# Mutational analysis of a minibinder against a Methanocorpusculaceae protein adenylyltransferase

An exposed tyrosine, offering both an aromatic face and a hydrogen-bonding hydroxyl, projects from a helix at the site studied here. It belongs to the target, a protein adenylyltransferase from Methanocorpusculaceae, which is paired with a helical minibinder of 81 residues. All structures and binding effects described are computed, and none is measured.

Target sequence: MSIRQTVLETLEHEYPYLQERFGLVQLRLFGSVSRGEDSEESDIDLLYIFKPEYETYQNLFALHEYLTELFGRKVDLVSEEWSGERFLSVVLQDAVTCSAGGMA

Starting binder sequence: RREEREEREFRFFQDLFDSARKRWRRMRRLGVGDEEDREYFLKRLRFLLKELRKFMKDSGRRSRKAEKLEERIEELIVEVQ

Computed backbone of the complex, before any changes:
Amino acid sequence: MSIRQTVLETLEHEYPYLQERFGLVQLRLFGSVSRGEDSEESDIDLLYIFKPEYETYQNLFALHEYLTELFGRKVDLVSEEWSGERFLSVVLQDAVTCSAGGMA
Amino acid sequence: RREEREEREFRFFQDLFDSARKRWRRMRRLGVGDEEDREYFLKRLRFLLKELRKFMKDSGRRSRKAEKLEERIEELIVEVQ
């Protein structure tokens, strides 16, 4: 059974904290989990954008540790700002943006 | 402990590399990979390589595993170019 709904609900609940602590401008779920095609071995694929002052290796490491602990499985963090337009156009077709109303 | 933190940090580098390999495979499968896409991806790989080298220098760690990871990143950069 896919973990898609659980991941989305968790991200929605956590997103205000993630924004404040890690300086996230945007966080989106993509990949097999976003499509409901995940297996037990699937990573949780996330696209991120940080506020400029939070764009550091240390912040990325901290975010990665937090999310890995939160989900209990491997998290694959991909920079949206360091991605090409064609790559983004394809993966964003199935991506789900963390929004919870208050996030938009 | 410092040793445990360094181990977690090294695993993070391994995860970043695995992510990069996965992304490269995805780009190839999707038929995306024009010059702009590759340029952004190369910038990401070079960032990873720079940070790994800094980690190795700062930690005093030149383990076989770290050197192997460095080589794998360099090889992927060549492949993408």
């Amino acid at each position: 059974m896919s973990i898609r709904q659980t991941v989305l609900e968790t991200l929605e609940h956590e997103y205000p904290y993630l924004q404040e602590r890690f300086g996230l401008v945007q966080l989106r779920l993509f990949g097999s989990v976003s499509r409901g095609e995940d297996s037990e071995e699937s990573d949780i694929d996330l696209l991120y954008i940080f506020k400029p002052e939070y764009e550091t290796y240390q912040n990325l490491f901290a975010l990665h540790e937090y999310l890995t602990e939160l989900f209990g499985r491997k998290v694959d963090l991909v920079s949206e700002e360091w991605s090409g337009e064609r790559f983004l156009s394809v993966v964003l077709q199935d991506a789900v943006t963390c929004s919870a109303g208050g996030m938009a | 402990r410092r040793e445990e933190r360094e181990e977690r940090e090294f695993r993070f580098f391994q995860d970043l590399f695995d992510s990069a390999r996965k992304r490269w495979r995805r780009m190839r499968r999707l038929g995306v990979g024009d010059e702009e896409d590759r340029e952004y991806f190369l910038k990401r790989l070079r960032f990873l390589l720079k940070e790994l080298r800094k980690f190795m220098k700062d930690s005093g760690r030149r383990s076989r595993k770290a050197e192997k990871l460095e080589e794998r990143i360099e090889e992927l950069i060549v492949e993408v170019q």

The binder's first helix crosses that tyrosine, target Tyr57, and runs past target Asp76 to Phe87. Its second helix lies against the target loop around Trp82. Every mutation is in the binder, and each mutant is built on and compared with the current lead, initially the starting design.

## p.Asp15Gln

The p.Asp15Gln mutant is predicted to bind about as well as the starting design, which is retained. Binder Asp15 packs against target His64 and Lys74, forming a salt bridge with the latter. Glutamine trades these contacts for a hydrogen bond to His64, apparently an even exchange.

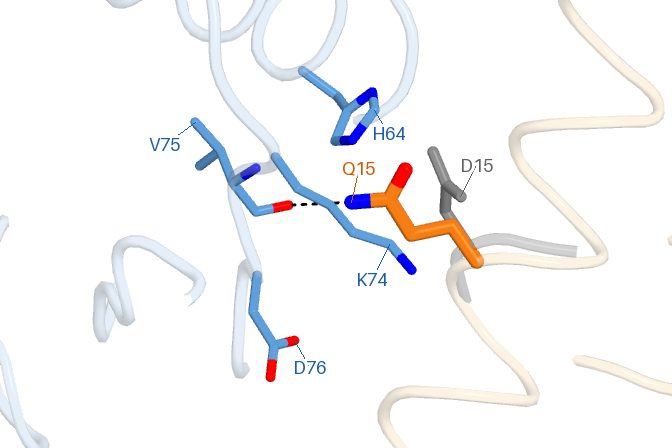
The p.Asp15Gln site near target His64 and Lys74, with the old side chain gray, the new one orange and target residues blue. Dashes in these pictures mark polar contacts in a single prediction; the text counts only contacts that most of the models share.

## p.Tyr40Phe

Predicted binding is essentially unchanged by p.Tyr40Phe, and the mutation is not kept. Either ring rests on target Trp82, Ser83 and Gly84, suggesting that the hydroxyl adds little.

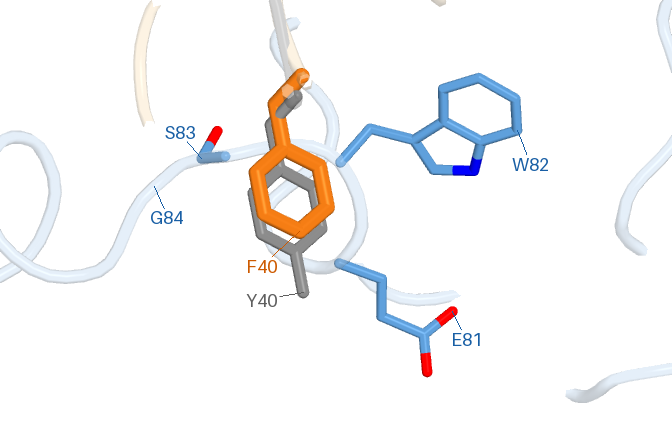
The p.Tyr40Phe site beside target Trp82, Ser83 and Gly84.

## p.Arg26Met

The p.Arg26Met mutation is predicted to strengthen binding and gives a new lead. Methionine gives up the arginine's salt bridge to target Asp45 but still lies against target Phe87, while binder Arg5 gains contact with target Phe61. A flexible, nonpolar side chain plausibly suits the Phe87 ring better than a charged one.

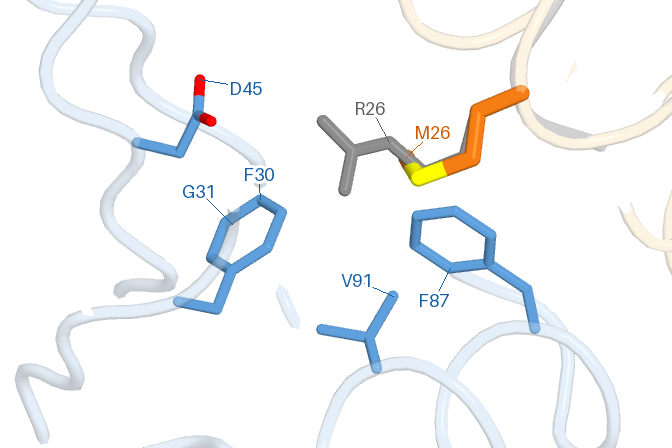
The p.Arg26Met site with target Asp45, Phe87 and Val91.

## p.Lys22Arg + p.Glu51His

Together, p.Lys22Arg + p.Glu51His are predicted to improve binding, and both are carried forward. Binder Lys22 pairs with target Asp43, Asp45 and Asp76. Arginine keeps Asp43 and Asp76, although it approaches the like-charged target Lys74, and binder Arg23 now bridges to Asp45 and Asp76. Binder His51 contacts target Tyr57 as the glutamate does. The rearranged charge pairing may help, but neither mutation can be credited alone.

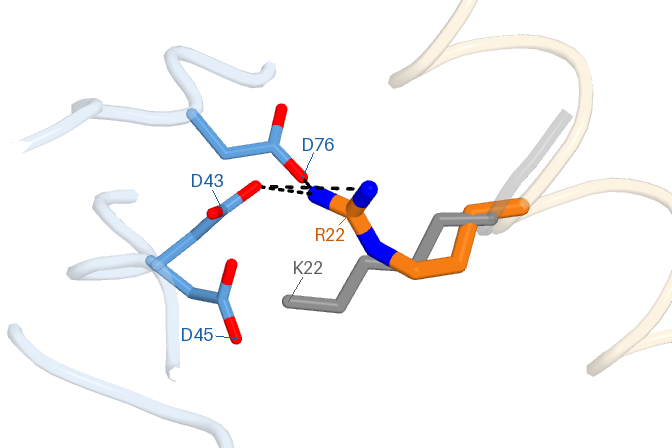
The p.Lys22Arg site facing target Asp43, Asp45 and Asp76.

## p.Phe12Trp

With p.Phe12Trp, the binder is predicted to bind far worse, so the current lead stands. Binder Phe12, on the first helix, nestles among target Tyr57, Leu60, Phe61 and His64. Tryptophan loses Tyr57, and binder Asp15 loses its packing against target His64 and Lys74. The larger ring probably fits too poorly to leave its neighbors seated.

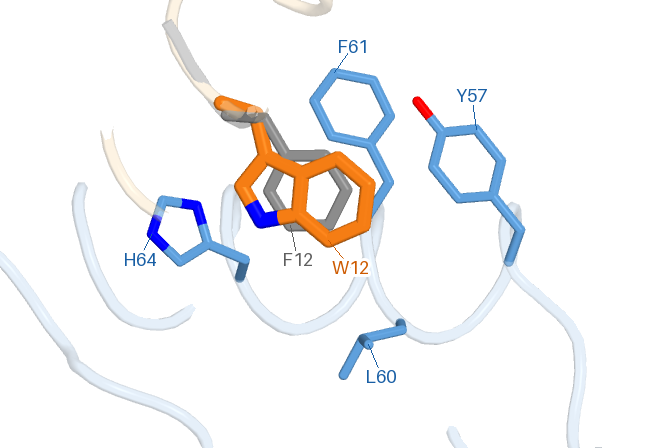
The p.Phe12Trp site among target Tyr57, Leu60, Phe61 and His64.

## p.Arg22Met

The p.Arg22Met mutation is predicted to weaken binding sharply and is discarded. The arginine's salt bridges give way to a glancing contact with target Asp76, and binder Arg23 loses its bridges too. A nonpolar side chain likely leaves these target carboxylates poorly compensated.

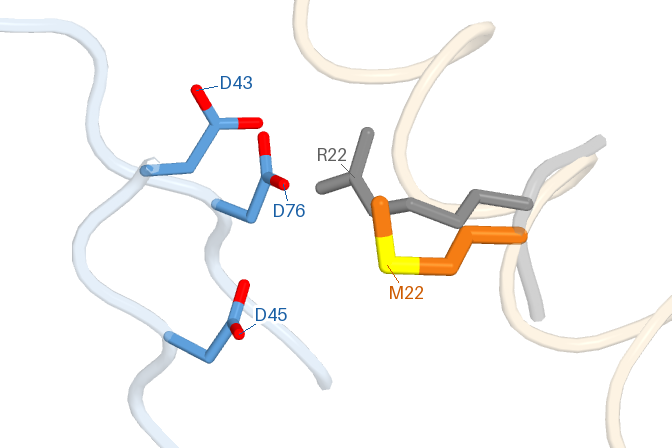
The p.Arg22Met site facing target Asp43, Asp45 and Asp76.

## p.Phe17Tyr

No appreciable change in binding is predicted for p.Phe17Tyr, which is not adopted. Neither residue at this first-helix position makes lasting contact with the target, so the added hydroxyl has no evident partner there.

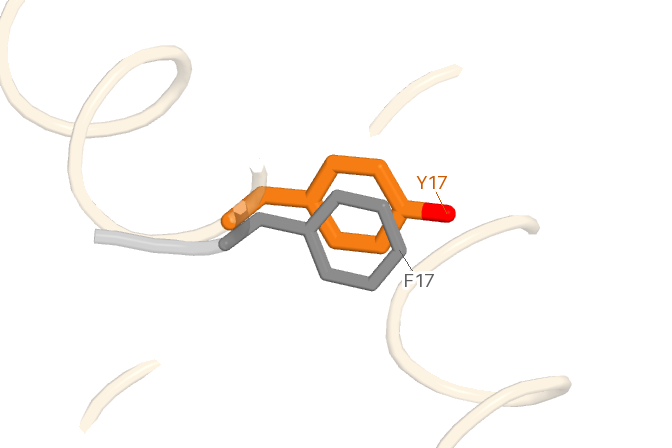
The p.Phe17Tyr site, with no target residue near enough to be drawn.

## p.Lys43His

The p.Lys43His mutant is predicted to match the current lead and does not replace it. Both side chains reach target Trp82 from the second helix, although binder Phe47 loses that contact in the mutant. The indole seems to accept either a lysine chain or an imidazole ring.

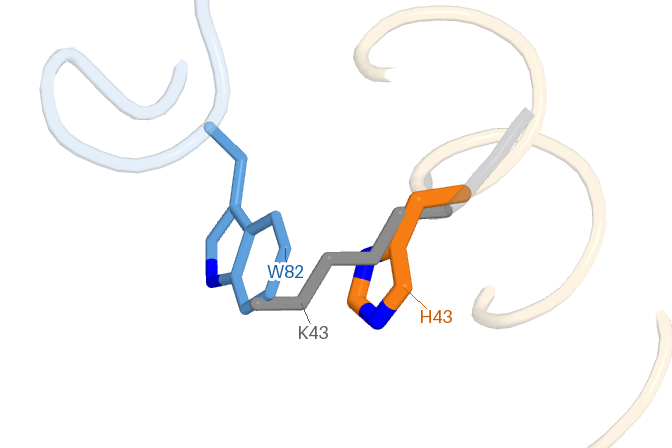
The p.Lys43His site against target Trp82.

## p.Tyr40Phe in the later background

Repeated on the current lead, p.Tyr40Phe leaves predicted binding about level and is set aside. Packing on target Trp82, Ser83 and Gly84 persists, so the hydroxyl again appears dispensable.

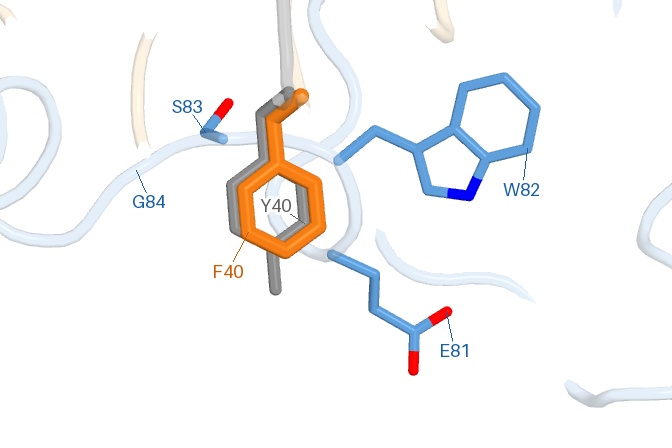
The repeated p.Tyr40Phe mutation beside target Trp82, Ser83 and Gly84.

## p.Phe12Val

The p.Phe12Val mutant is predicted to bind much worse and is dropped. No reliable bound arrangement emerges, so its contacts cannot be read. Valine is presumably too short to span the surface from target Tyr57 to His64 as phenylalanine does.

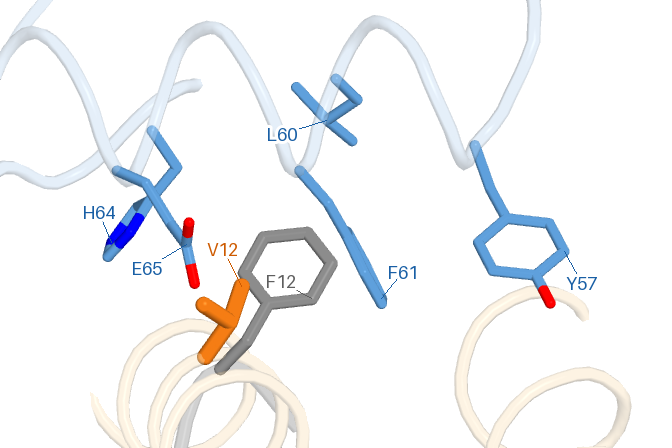
The p.Phe12Val site with target Tyr57, Leu60, Phe61 and His64.

## p.Phe12Gln + p.Phe13Met

The pair p.Phe12Gln + p.Phe13Met is predicted to weaken binding severely, and neither mutation is retained. Both original rings touch target Tyr57, and without them the binder's placement is uncertain. A polar glutamine seems ill suited to this hydrophobic patch, but the effect of binder Met13 cannot be separated.

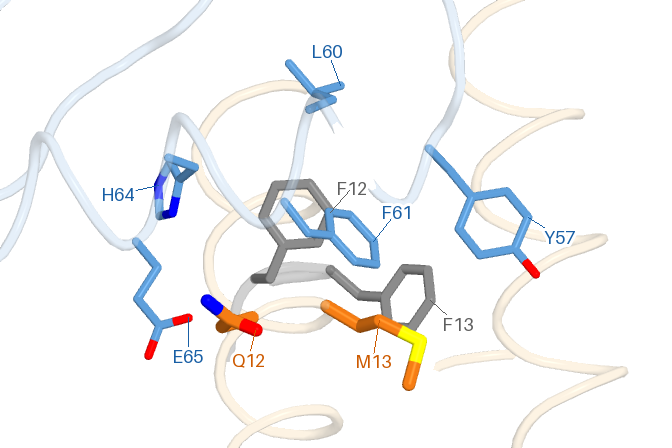
The p.Phe12Gln + p.Phe13Met sites near target Tyr57, Leu60, Phe61 and His64.

## p.Leu30Tyr + p.Glu36Pro

Combining p.Leu30Tyr + p.Glu36Pro is predicted to weaken binding, leaving the current lead in place. Binder Leu30 grazes target Val90 and binder Glu36 sits near the like-charged target Glu85, whereas neither replacement holds a target contact. Proline removes that repulsion but may disturb the second helix. The responsibility of each mutation remains unresolved.

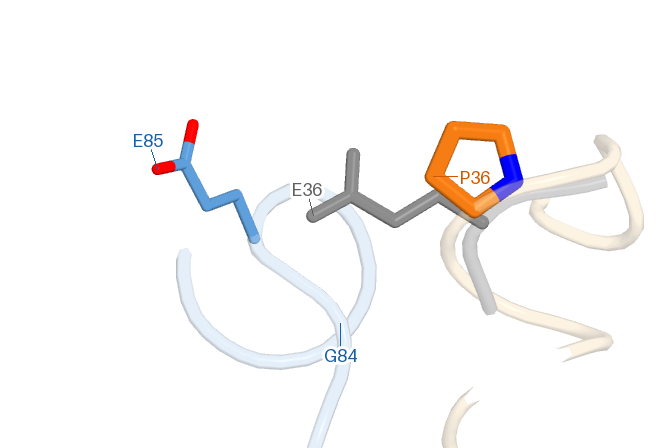
The p.Glu36Pro site near target Gly84 and Glu85.

## p.Arg22Gln + p.Tyr40Phe

For p.Arg22Gln + p.Tyr40Phe, predicted binding holds roughly steady, and the current lead is kept. Binder Gln22 only brushes target Asp43 and Asp76, Phe40 stays on target Trp82 and Ser83, and binder Met26 gains target Val91. Since p.Tyr40Phe is neutral alone, the contrast with p.Arg22Met suggests that polarity at position 22 matters more than charge.

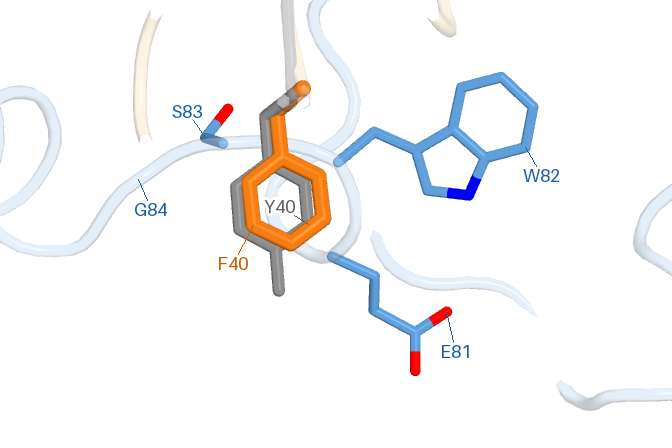
The p.Tyr40Phe site of the double mutant beside target Trp82, Ser83 and Gly84.

## p.Asp37Glu + p.Tyr40Lys

The p.Asp37Glu + p.Tyr40Lys mutant is predicted to bind better and becomes the current lead. Binder Asp37 merely skims the target from Gly84 to Phe87, whereas the longer glutamate packs against Gly84 and Arg86 and hydrogen-bonds to the backbone of Arg86 and Phe87. Binder Lys40 retains the tyrosine's packing on target Trp82, and binder Leu30 settles against target Arg86 and Val90. Better reach to the backbone is a plausible cause, though neither mutation is tested alone.

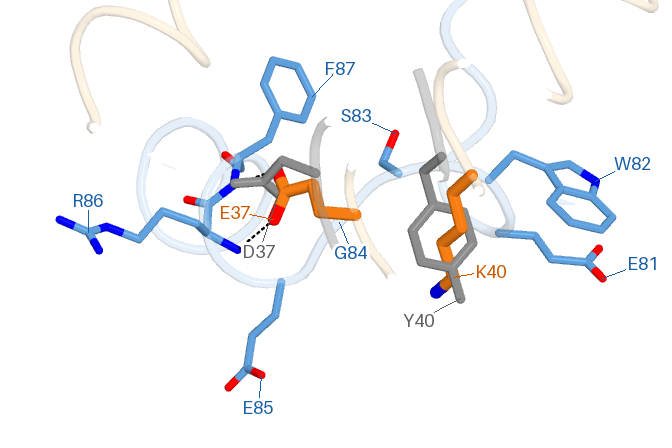
The p.Asp37Glu + p.Tyr40Lys sites along target Trp82 to Phe87.

## p.Asp15Gln in the later background

Reintroduced here, p.Asp15Gln is predicted to strengthen binding and is incorporated. Glutamine preserves the hydrogen bond to target His64 that the aspartate makes in this background, while binder positions 15 and 18 both lose salt bridges to target Lys74. The contacts do not explain the gain, but the earlier neutral result suggests a dependence on the surrounding sequence.

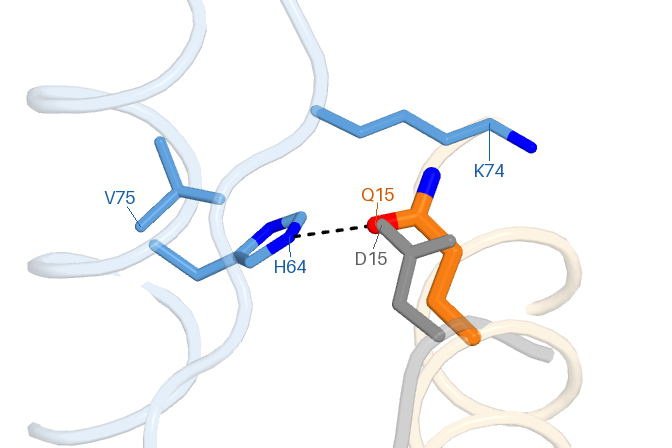
The repeated p.Asp15Gln mutation near target His64 and Lys74.

## p.Glu9Asp + p.Trp24Phe

A large loss of binding is predicted for p.Glu9Asp + p.Trp24Phe, which is rejected. Binder Glu9 hydrogen-bonds to target Tyr57 and packs against Tyr57 and Phe61. The shorter aspartate scarcely reaches Phe61, and binder Phe12 and Phe13 also lose Tyr57. Position 24 makes no stable target contact in either form, so lost reach is the likelier cause, although an effect on the binder's fold remains possible.

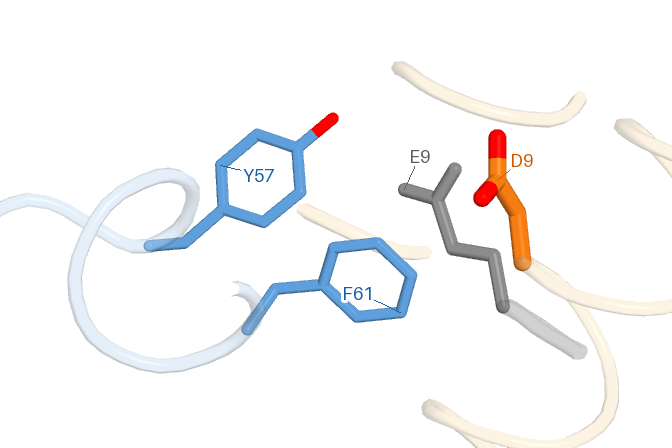
The p.Glu9Asp site near target Tyr57 and Phe61.

## p.Phe12Leu

The p.Phe12Leu mutant is predicted to bind far worse and is not taken forward. The phenylalanine's packing among target Tyr57, Leu60, Phe61 and His64 gives way to a complex that cannot be modelled with confidence. Hydrophobicity alone appears insufficient: with valine and tryptophan also disfavored, the site seems to select the size and flat shape of a phenyl ring.

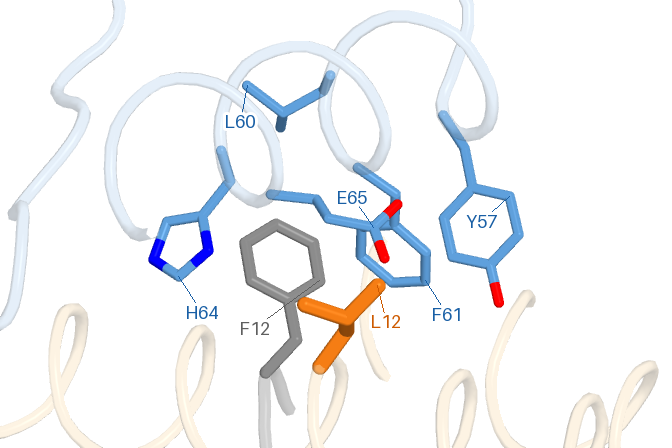
The p.Phe12Leu site with target Tyr57, Leu60, Phe61 and His64.

## The final design and the preferences of the target

The best design carries p.Asp15Gln + p.Lys22Arg + p.Arg26Met + p.Asp37Glu + p.Tyr40Lys + p.Glu51His. It is predicted to bind far better than the starting design, with a confidently modelled interface.

Final binder sequence: RREEREEREFRFFQQLFDSARRRWRMMRRLGVGDEEEREKFLKRLRFLLKHLRKFMKDSGRRSRKAEKLEERIEELIVEVQ

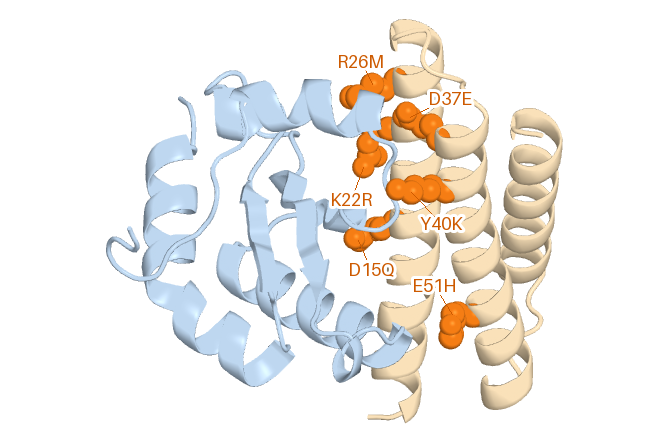
The whole final complex, with the target pale blue, the binder pale orange and side chains that differ from the start as orange spheres.

The predictions favor a binder anchored around target Tyr57, with phenylalanine at position 12 and a glutamate at position 9 long enough to reach the tyrosine's hydroxyl. Binder Phe13, Phe47 and His51 surround the same ring, and Gln15 supplies a neutral hydrogen-bonding partner for target His64.

Further along, the predictions favor a polar residue at binder position 22 facing target Asp43 and Asp76, with arginine retained and glutamine tolerated, and methionine at 26 against target Phe87. From the second helix, they favor Glu37 reaching the Phe87 backbone, in combination with Lys40 on target Trp82. Positions 40 and 43 appear to accept either ring or lysine side chains.

The predictions argue against larger, smaller or aliphatic replacements for binder Phe12, a nonpolar residue at 22 and, less certainly because they arise in double mutants, a shortened side chain at 9 or tyrosine at 30 combined with proline at 36.